A tryptophan sits among phenylalanines and leucines in the largely helical binding site of this target, a bacterial DUF5069 domain-containing protein, with charged residues and a loop close by.

Target sequence: MSTPIASFDLTQRPPRSPRSRLGGYAILPRMLDKGRAVLAGKNGEYHYDCGLDQHIIKFIGFDPAALSKELAAGKGDGEILEWLNANAKTPRTPWEIEAWSTYQDKRGPDSDAETLGFFAEKVGQFTKTREDIKTWFDFLDLDDHVSFGGKA

Starting nanobody (VHH): EVQLVESGGRLVRTGGSLRLSCAASGFTSSIYRVGWFRQAPGKEREVVAAIRIDSGSTTHASFVKGRFTISRDNAKNTVYLQMNSLKPEDTAVYYCAAALEFGDRRSREWAYWGQGTQVTVSS

Structure prediction before any mutation:
């Protein structure tokens, strides 16, 4: 019988914002919240090792299944950061981490017309007046906000 | 333009086999996963299986484990669903879909959909 793991209940609140950082890494706090919630059966619609998570998985170079085992052992954020630093396939300097995280903060749907259309449609389902929703992280923060009782 | 065109759906008997094909074109670098969904009349769409574009890693819904297998032919840009040991409850329209890599909510990431192909499993 597995020991219940402490996690946010993601049916009642969103995971931390993708803009939150751990060890300088954007996305990472959010990935850990989702990983813990999946292990606890409280993840709702959020899933671990998703498209968003692939960005940090590829940047650091780690096995998300191995990370899930570390989470299952009850490790906190600091212990996980130590594990990631020890197991990174692609060691990164602090400057590289900052540059990557800044890039992620600003990444938008500007790769093609169909992706732009999808983005505009989804934003339009949440708001008719906000003109500041321009990046994927803006969209994720807005979606989290409105999905759990916030107003756009 | 991203296009997904399903084929191969037909009437089969219980216990039979069928292979569905999804011809994919126009993929952007933002697409990371292709999946098969199904929708029976009066029911919600549900994921059947998915495959990652970069690694080929697969997932399958528990209700089809051991019976259905997703695969991809990179040379033909075609994703397949091999369906074995078919049951009447597998009767549905089957859809091919592609997911974008921006997010982490199951209901939000599937941006592109085919028109569907009907599978009917008779007793």
């Amino acid at each position: 019988m597995s020991t219940p793991i402490a996690s946010f209940d993601l049916t009642q609140r969103p995971p931390r914002s993708p803009r939150s950082r751990l060890g300088g890494y954007a996305i990472l706090p959010r990935m850990l919240d989702k990983g813990r919630a999946v292990l606890a059966g409280k993840n709702g619609e959020y899933h671990y090792d998703c498209g968003l998570d692939q960005h940090i998985i590829k940047f650091i170079g780690f096995d998300p299944a191995a990370l899930s085992k570390e989470l299952a052992a009850g490790k906190g954020d600091g212990e996980i950061l130590e594990w990631l630093n020890a197991n990174a396939k692609t060691p990164r300097t602090p400057w590289e981490i900052e540059a990557w995280s800044t890039y992620q903060d600003k990444r938008g749907p500007d790769s093609d017309a169909e992706t732009l259309g999808f983005f505009a449609e989804k934003v339009g389902q949440f708001t008719k007046t906000r003109e500041d929703i321009k990046t994927w992280f803006d969209f994720l923060d807005l979606d989290d906000h409105v999905s759990f009782g916030g107003k756009a | 333009e991203v296009q997904l065109v399903e084929s191969g759906g037909r009437l089969v008997r219980t216990g039979g086999s069928l292979r569905l094909s999804c011809a994919a074109s126009g993929f952007t670098s933002s697409i990371y996963r292709v999946g098969w969904f199904r929708q029976a009349p009066g029911k919600e769409r549900e994921v059947v299986a998915a495959i990652r574009i970069d690694s080929g890693s697969t997932t399958h819904a528990s209700f089809v484990k051991g019976r259905f297998t997703i695969s991809r032919d990179n040379a033909k840009n075609t994703v397949y669903l091999q369906m074995n040991s078919l049951k009447p409850e597998d009767t549905a329209v089957y859809y091919c879909a592609a997911a974008l890599e921006f997010g982490d909510r199951r209901s939000r990431e599937w941006a592109y959909w085919g028109q569907g192909t009907q599978v009917t499993v008779s007793s």

All effects on binding described here, like the structures behind them, came from computational prediction and not from experiments. Numbering is sequential along each chain, with no antibody scheme applied. Every edit was made in the binder, and each variant was built from and compared with the best design so far, called the reference.

The first variant changed A to D at position 111 in CDR3, where the alanine rested against target F118. It was predicted to bind worse. The aspartate kept that contact and formed a salt bridge with target K122, but binder V2 lost its backbone hydrogen bond to target E114. Placing a charge beside an aromatic ring may have cost more than the salt bridge returned.

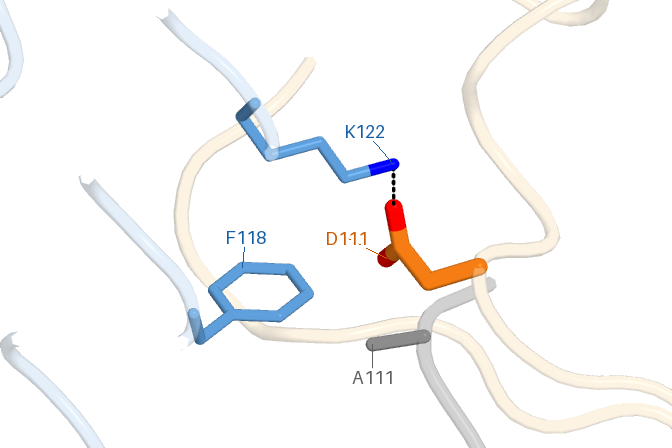
A to D at position 111 with target F118 and K122, showing the old side chain in gray, the new one in orange and target residues in blue. Throughout, dashed lines are the polar contacts of just the one model drawn; a bond that most other predictions lack is treated as absent in the text.

The same alanine, lying against target F118, was next edited from A to V at position 111. Predicted affinity was about the same, and the reference stayed. Valine also touched F118, so its extra carbons apparently added little.

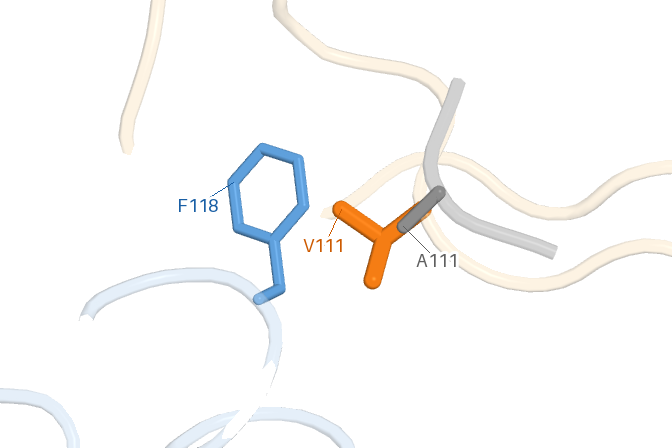
A to V at position 111, beside target F118.

Next came F to L at position 102, a CDR3 ring nestled among target F118, W136, F139 and L140. The edit was predicted to destabilize the complex. Leucine reached target K122 but lost L140, and binder E101 and G103 lost their backbone hydrogen bonds to target L52. The smaller side chain probably seated the loop less well.

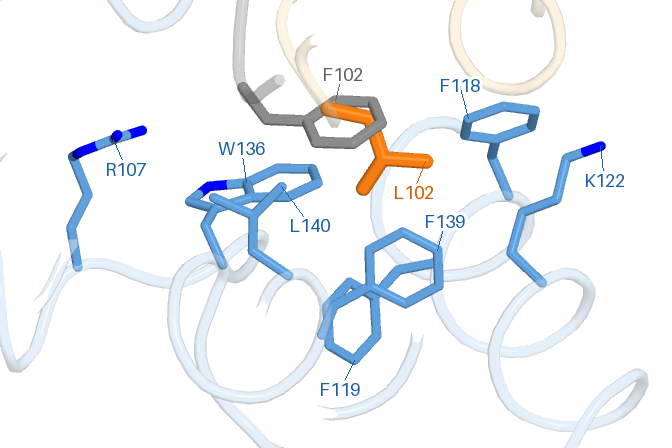
F to L at position 102, with target F118, K122, W136, F139 and L140.

Changing Y to R at position 112 replaced a CDR3 tyrosine that lay against target E114 and hydrogen-bonded to T115. Predicted affinity was lower. Arginine only grazed target E114 and F118, which suggests that an opposite charge nearby was a poor substitute for a well-placed ring.

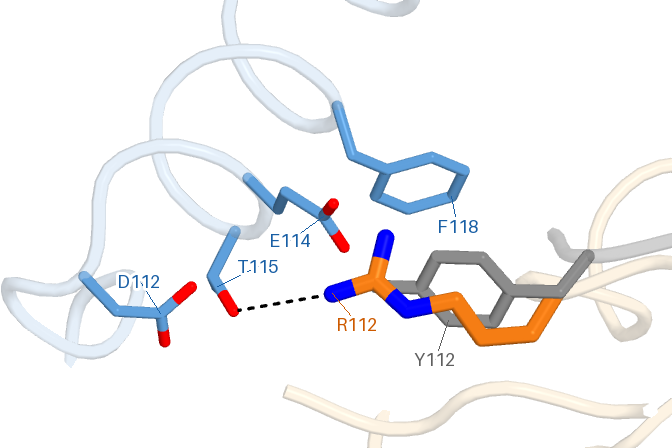
Y to R at position 112, with target E114, T115 and F118.

Another variant made the edit F to Y at position 102, adding a hydroxyl to the ring that touched target F118, W136, F139 and L140. It was predicted to bind better and became the reference. Tyrosine kept all those contacts, while binder R105 gained a hydrogen bond to target Y46 and a salt bridge with D144. The hydroxyl had no evident partner, so the contacts explain the gain only partly.

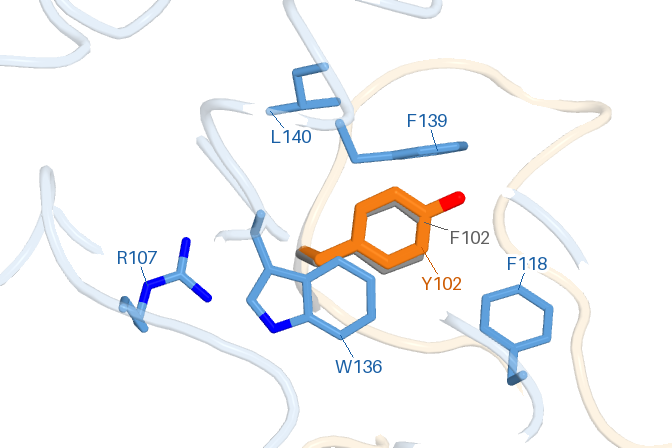
F to Y at position 102, with target F118, W136, F139 and L140.

With Y102 carried forward, D to H at position 104 was combined with S to K at position 107, both in CDR3. The aspartate had formed salt bridges with target R30 and K34, touched C50 and paired its backbone with H47, while the serine hydrogen-bonded to target E45. This variant was predicted to bind far worse. The binder could no longer be placed reliably, so no new contacts could be read. Losing the charge that faced R30 and K34 is a plausible cause, though the edits were not separated.

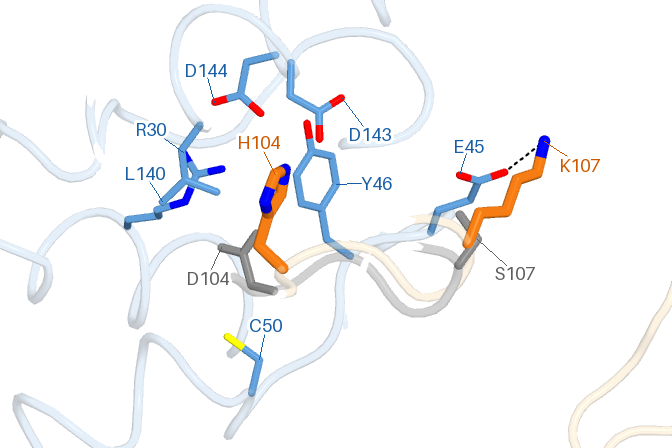
D to H at position 104 and S to K at position 107, with target R30, E45, Y46 and C50.

D to S at position 54 in CDR2 came together with L to Q at position 100 in CDR3. The aspartate had paired with target K58, and the leucine had leaned on target F118. Predicted affinity was much lower. Serine found no stable partner, glutamine only brushed target T115, and binder Y102 lost contact with target F139 and L140. A polar amide may have disturbed the hydrophobic packing, but the lost salt bridge could also have contributed.

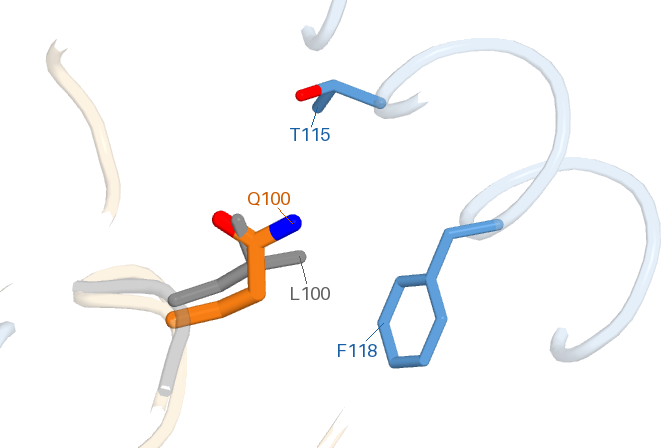
L to Q at position 100, with target T115 and F118.

The next variant paired Y to D at position 32 in CDR1 with G to M at position 103 in CDR3. The tyrosine had covered target C50 and G51 and hydrogen-bonded to the G51 backbone, while the glycine made a backbone hydrogen bond with target L52. Together the edits were predicted to stabilize the complex, and both joined Y102 in the new reference. Aspartate still touched G51. Methionine kept the backbone bond and reached target W136 and F139, while binder Y102 traded target F118 and F139 for H55 and a hydrogen bond to Q104. Filling hydrophobic space that glycine left open probably helped, although neither edit can be credited alone.

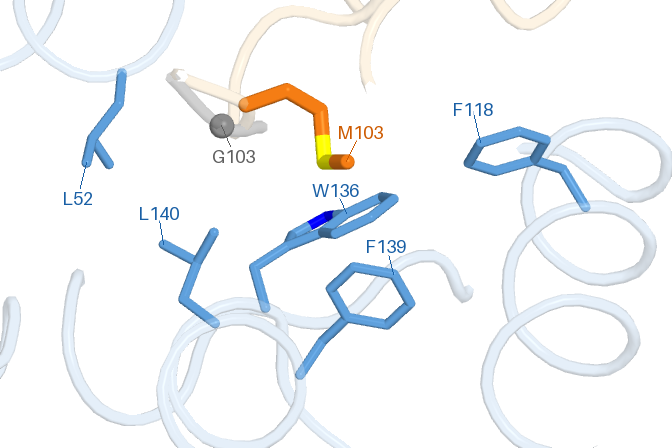
G to M at position 103, with target L52, W136 and F139.

L to W at position 100 enlarged a side chain that now sat against target T115 and F118. The variant was predicted to bind worse. Tryptophan touched target F118 and W136 but gave up T115, and binder D32 came away from target G51. The bulky ring may have nudged the neighboring loops out of place.

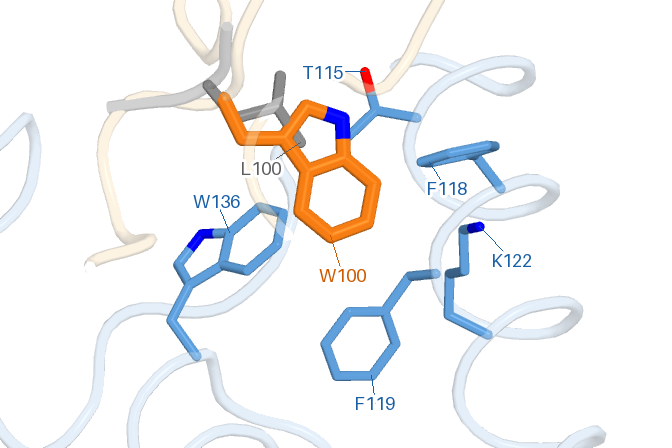
L to W at position 100, with target T115, F118 and W136.

R to Y at position 33 in CDR1 was tried with D to N at position 104. The arginine had only skimmed target H47, C50 and G51, whereas the aspartate held the salt bridges to target R30 and K34. The pair was predicted to destabilize the complex severely, and no dependable binding orientation emerged. Asparagine has nearly the shape of aspartate without its charge, which points to electrostatics, though the new tyrosine may share the blame.

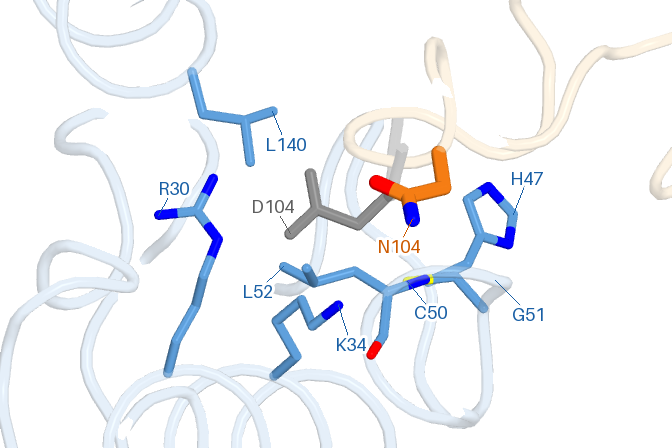
D to N at position 104, with target R30, K34, H47 and C50.

D to S at position 54 then appeared alone, removing the carboxylate that paired with target K58. Predicted affinity was essentially unchanged, and the reference was kept. Serine hydrogen-bonded to K58, apparently an adequate replacement. That makes glutamine at position 100 the likelier cause of the earlier paired loss, although the reference had changed in between.

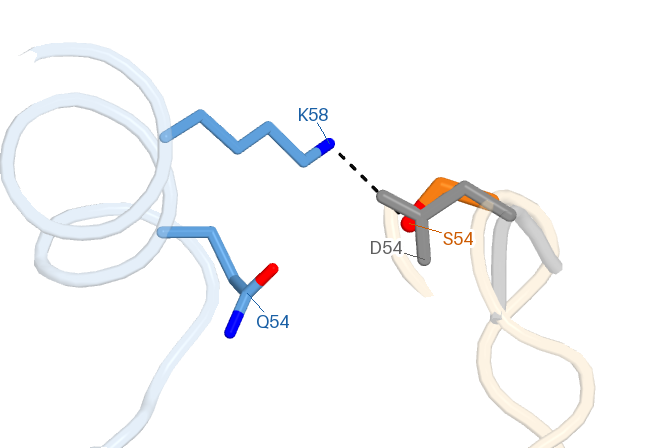
D to S at position 54, with target Q54 and K58.

R to N at position 52 in CDR2 accompanied R to K at position 105 in CDR3. Binder R52 had held target D49 by a salt bridge and a hydrogen bond to its backbone, and touched Q54. Binder R105 had bridged target E45 and D143, lain against Y46 and hydrogen-bonded to S147. Predicted affinity was lower. Asparagine made no lasting contact, and lysine kept the bonds to D143 and S147 but lost the E45 salt bridge. Either shorter side chain could account for the drop.

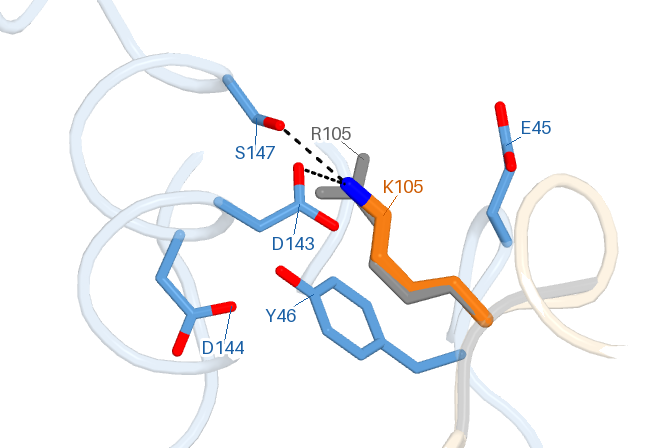
R to K at position 105, with target E45, Y46, D143 and S147.

R to I at position 52 and D to N at position 104 together neutralized the binder's partner for target D49 and its partner for target R30 and K34. The result was predicted to bind far worse. Its placement was too uncertain to assign contacts, as with every variant that replaced D104. That pattern implicates the aspartate, even though it was never edited alone.

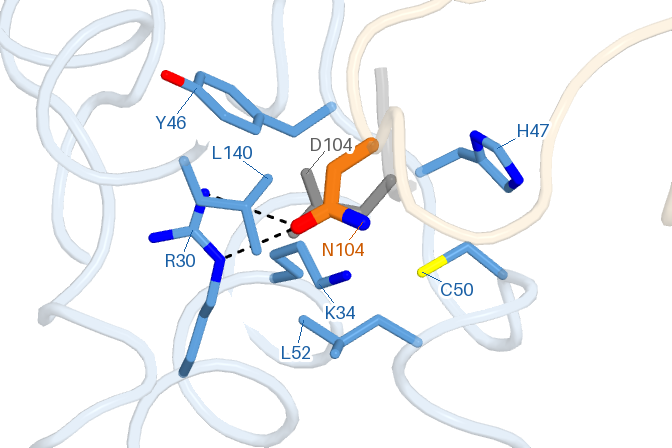
D to N at position 104, with target R30, K34, Y46 and H47.

S to L at position 30 in CDR1 was joined by R to S at position 105. The original serine had hydrogen-bonded to target D112 and T115, and the arginine had spanned target E45, Y46, D143 and S147. Predicted affinity fell sharply. Leucine touched target F118, while the new serine managed only a hydrogen bond to the E45 backbone. Dismantling the arginine's network seems the likelier cause, but both positions lost polar contacts.

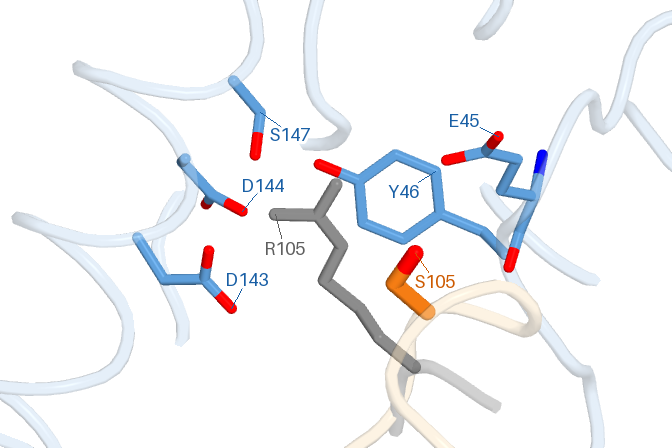
R to S at position 105, with target E45, Y46, D143 and S147.

R to P at position 52 removed, in a single edit, the arginine that engaged target D49 and Q54. This was predicted to destabilize the complex. Proline had no consistent contact with the target, and binder D32 lost target G51. The missing bonds to D49 probably mattered, and proline may also have strained CDR2.

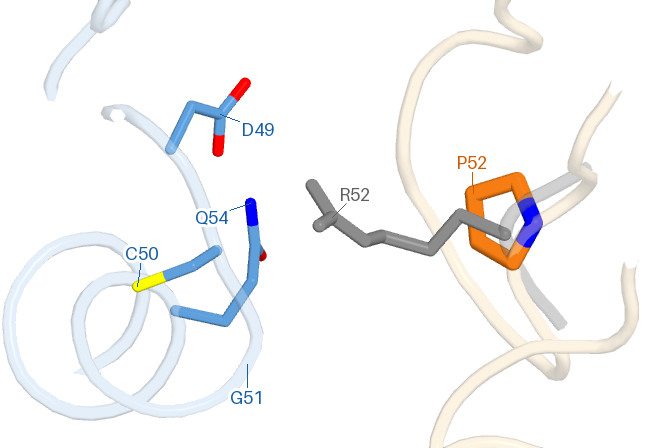
R to P at position 52, with target D49, G51 and Q54.

S to P at position 30 took away the hydroxyl of the serine that bonded to target D112 and T115. The variant was predicted to bind about as well as the reference and was not kept. Proline made no stable contact, but binder S29 took over hydrogen bonds to both residues, which likely compensated.

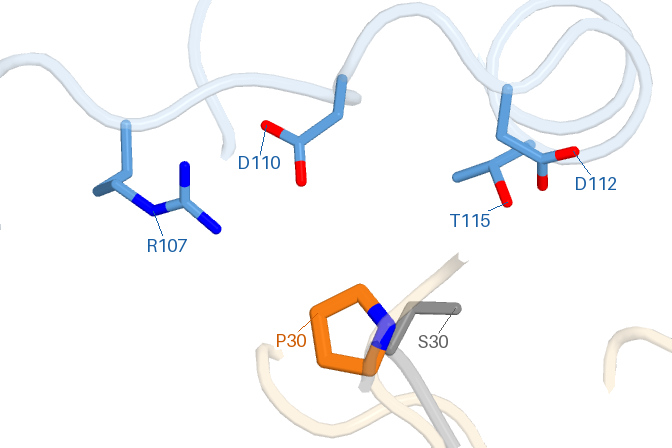
S to P at position 30, with target D112 and T115.

R to G at position 33 was combined with L to I at position 100. The arginine had made glancing contact with target H47, C50 and G51, and the leucine had rested on target T115 and F118. Predicted affinity was far lower. Glycine had no steady partner, isoleucine kept only F118, and binder R52 lost its salt bridge to target D49. R33 may support the surrounding loops, or isoleucine's branching may fit poorly, and this variant cannot distinguish the two.

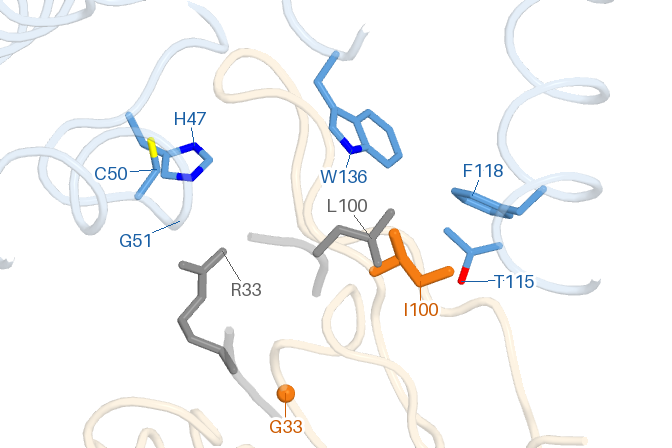
L to I at position 100 and R to G at position 33, with target H47, C50, G51, T115 and F118.

M to L at position 103 replaced the methionine that touched target W136 and F139. Predicted affinity stayed about level, so methionine remained. Leucine kept those contacts and the backbone bond to target L52, and added target F118 and L140. Either hydrophobic side chain seems to fill this space adequately.

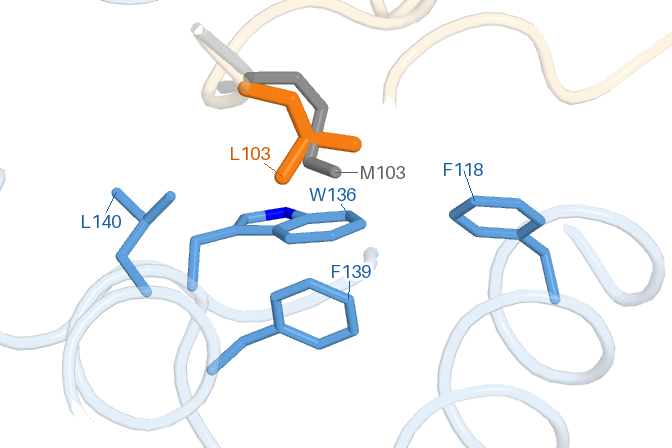
M to L at position 103, with target F118, W136, F139 and L140.

The best design overall therefore carried Y to D at position 32, F to Y at position 102 and G to M at position 103. It was predicted to bind far better than the starting nanobody, with a confidently modelled interface.

Final sequence: EVQLVESGGRLVRTGGSLRLSCAASGFTSSIDRVGWFRQAPGKEREVVAAIRIDSGSTTHASFVKGRFTISRDNAKNTVYLQMNSLKPEDTAVYYCAAALEYMDRRSREWAYWGQGTQVTVSS

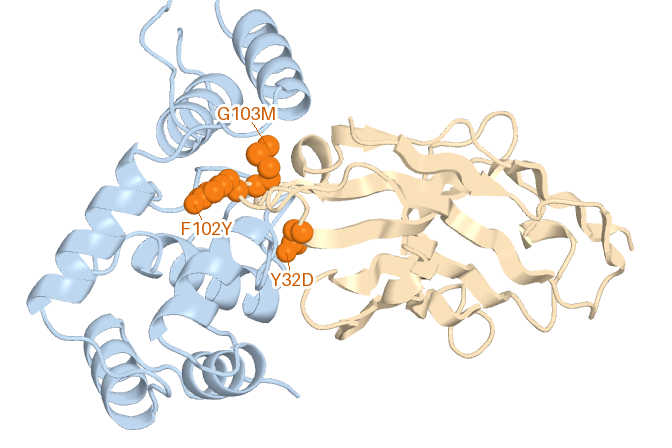
The final complex, with the target in pale blue, the binder in pale orange and side chains that differ from the start as orange spheres.

Against this target, the predictions favor a CDR3 that places a hydrophobic stretch directly before a charged one. Binder position 100 did best as leucine against target T115 and F118, position 102 as tyrosine beside target W136, and position 103 as methionine or leucine against target W136 and F139, tested only alongside binder D32. Paired edits suggest keeping aspartate at 104 for target R30 and K34, and arginine at 105 for target E45 and D143. Arginine at 52 for target D49 and tyrosine at 112 for target E114 and T115 were also preferred.

The predictions tolerated proline at binder position 30, serine at 54 and valine at 111. They argue against neutralizing position 104, shortening the arginines at 52 and 105, or placing tryptophan at 100, leucine at 102, aspartate at 111 or arginine at 112. Less certainly, they also disfavor replacing binder R33 or putting glutamine or isoleucine at 100.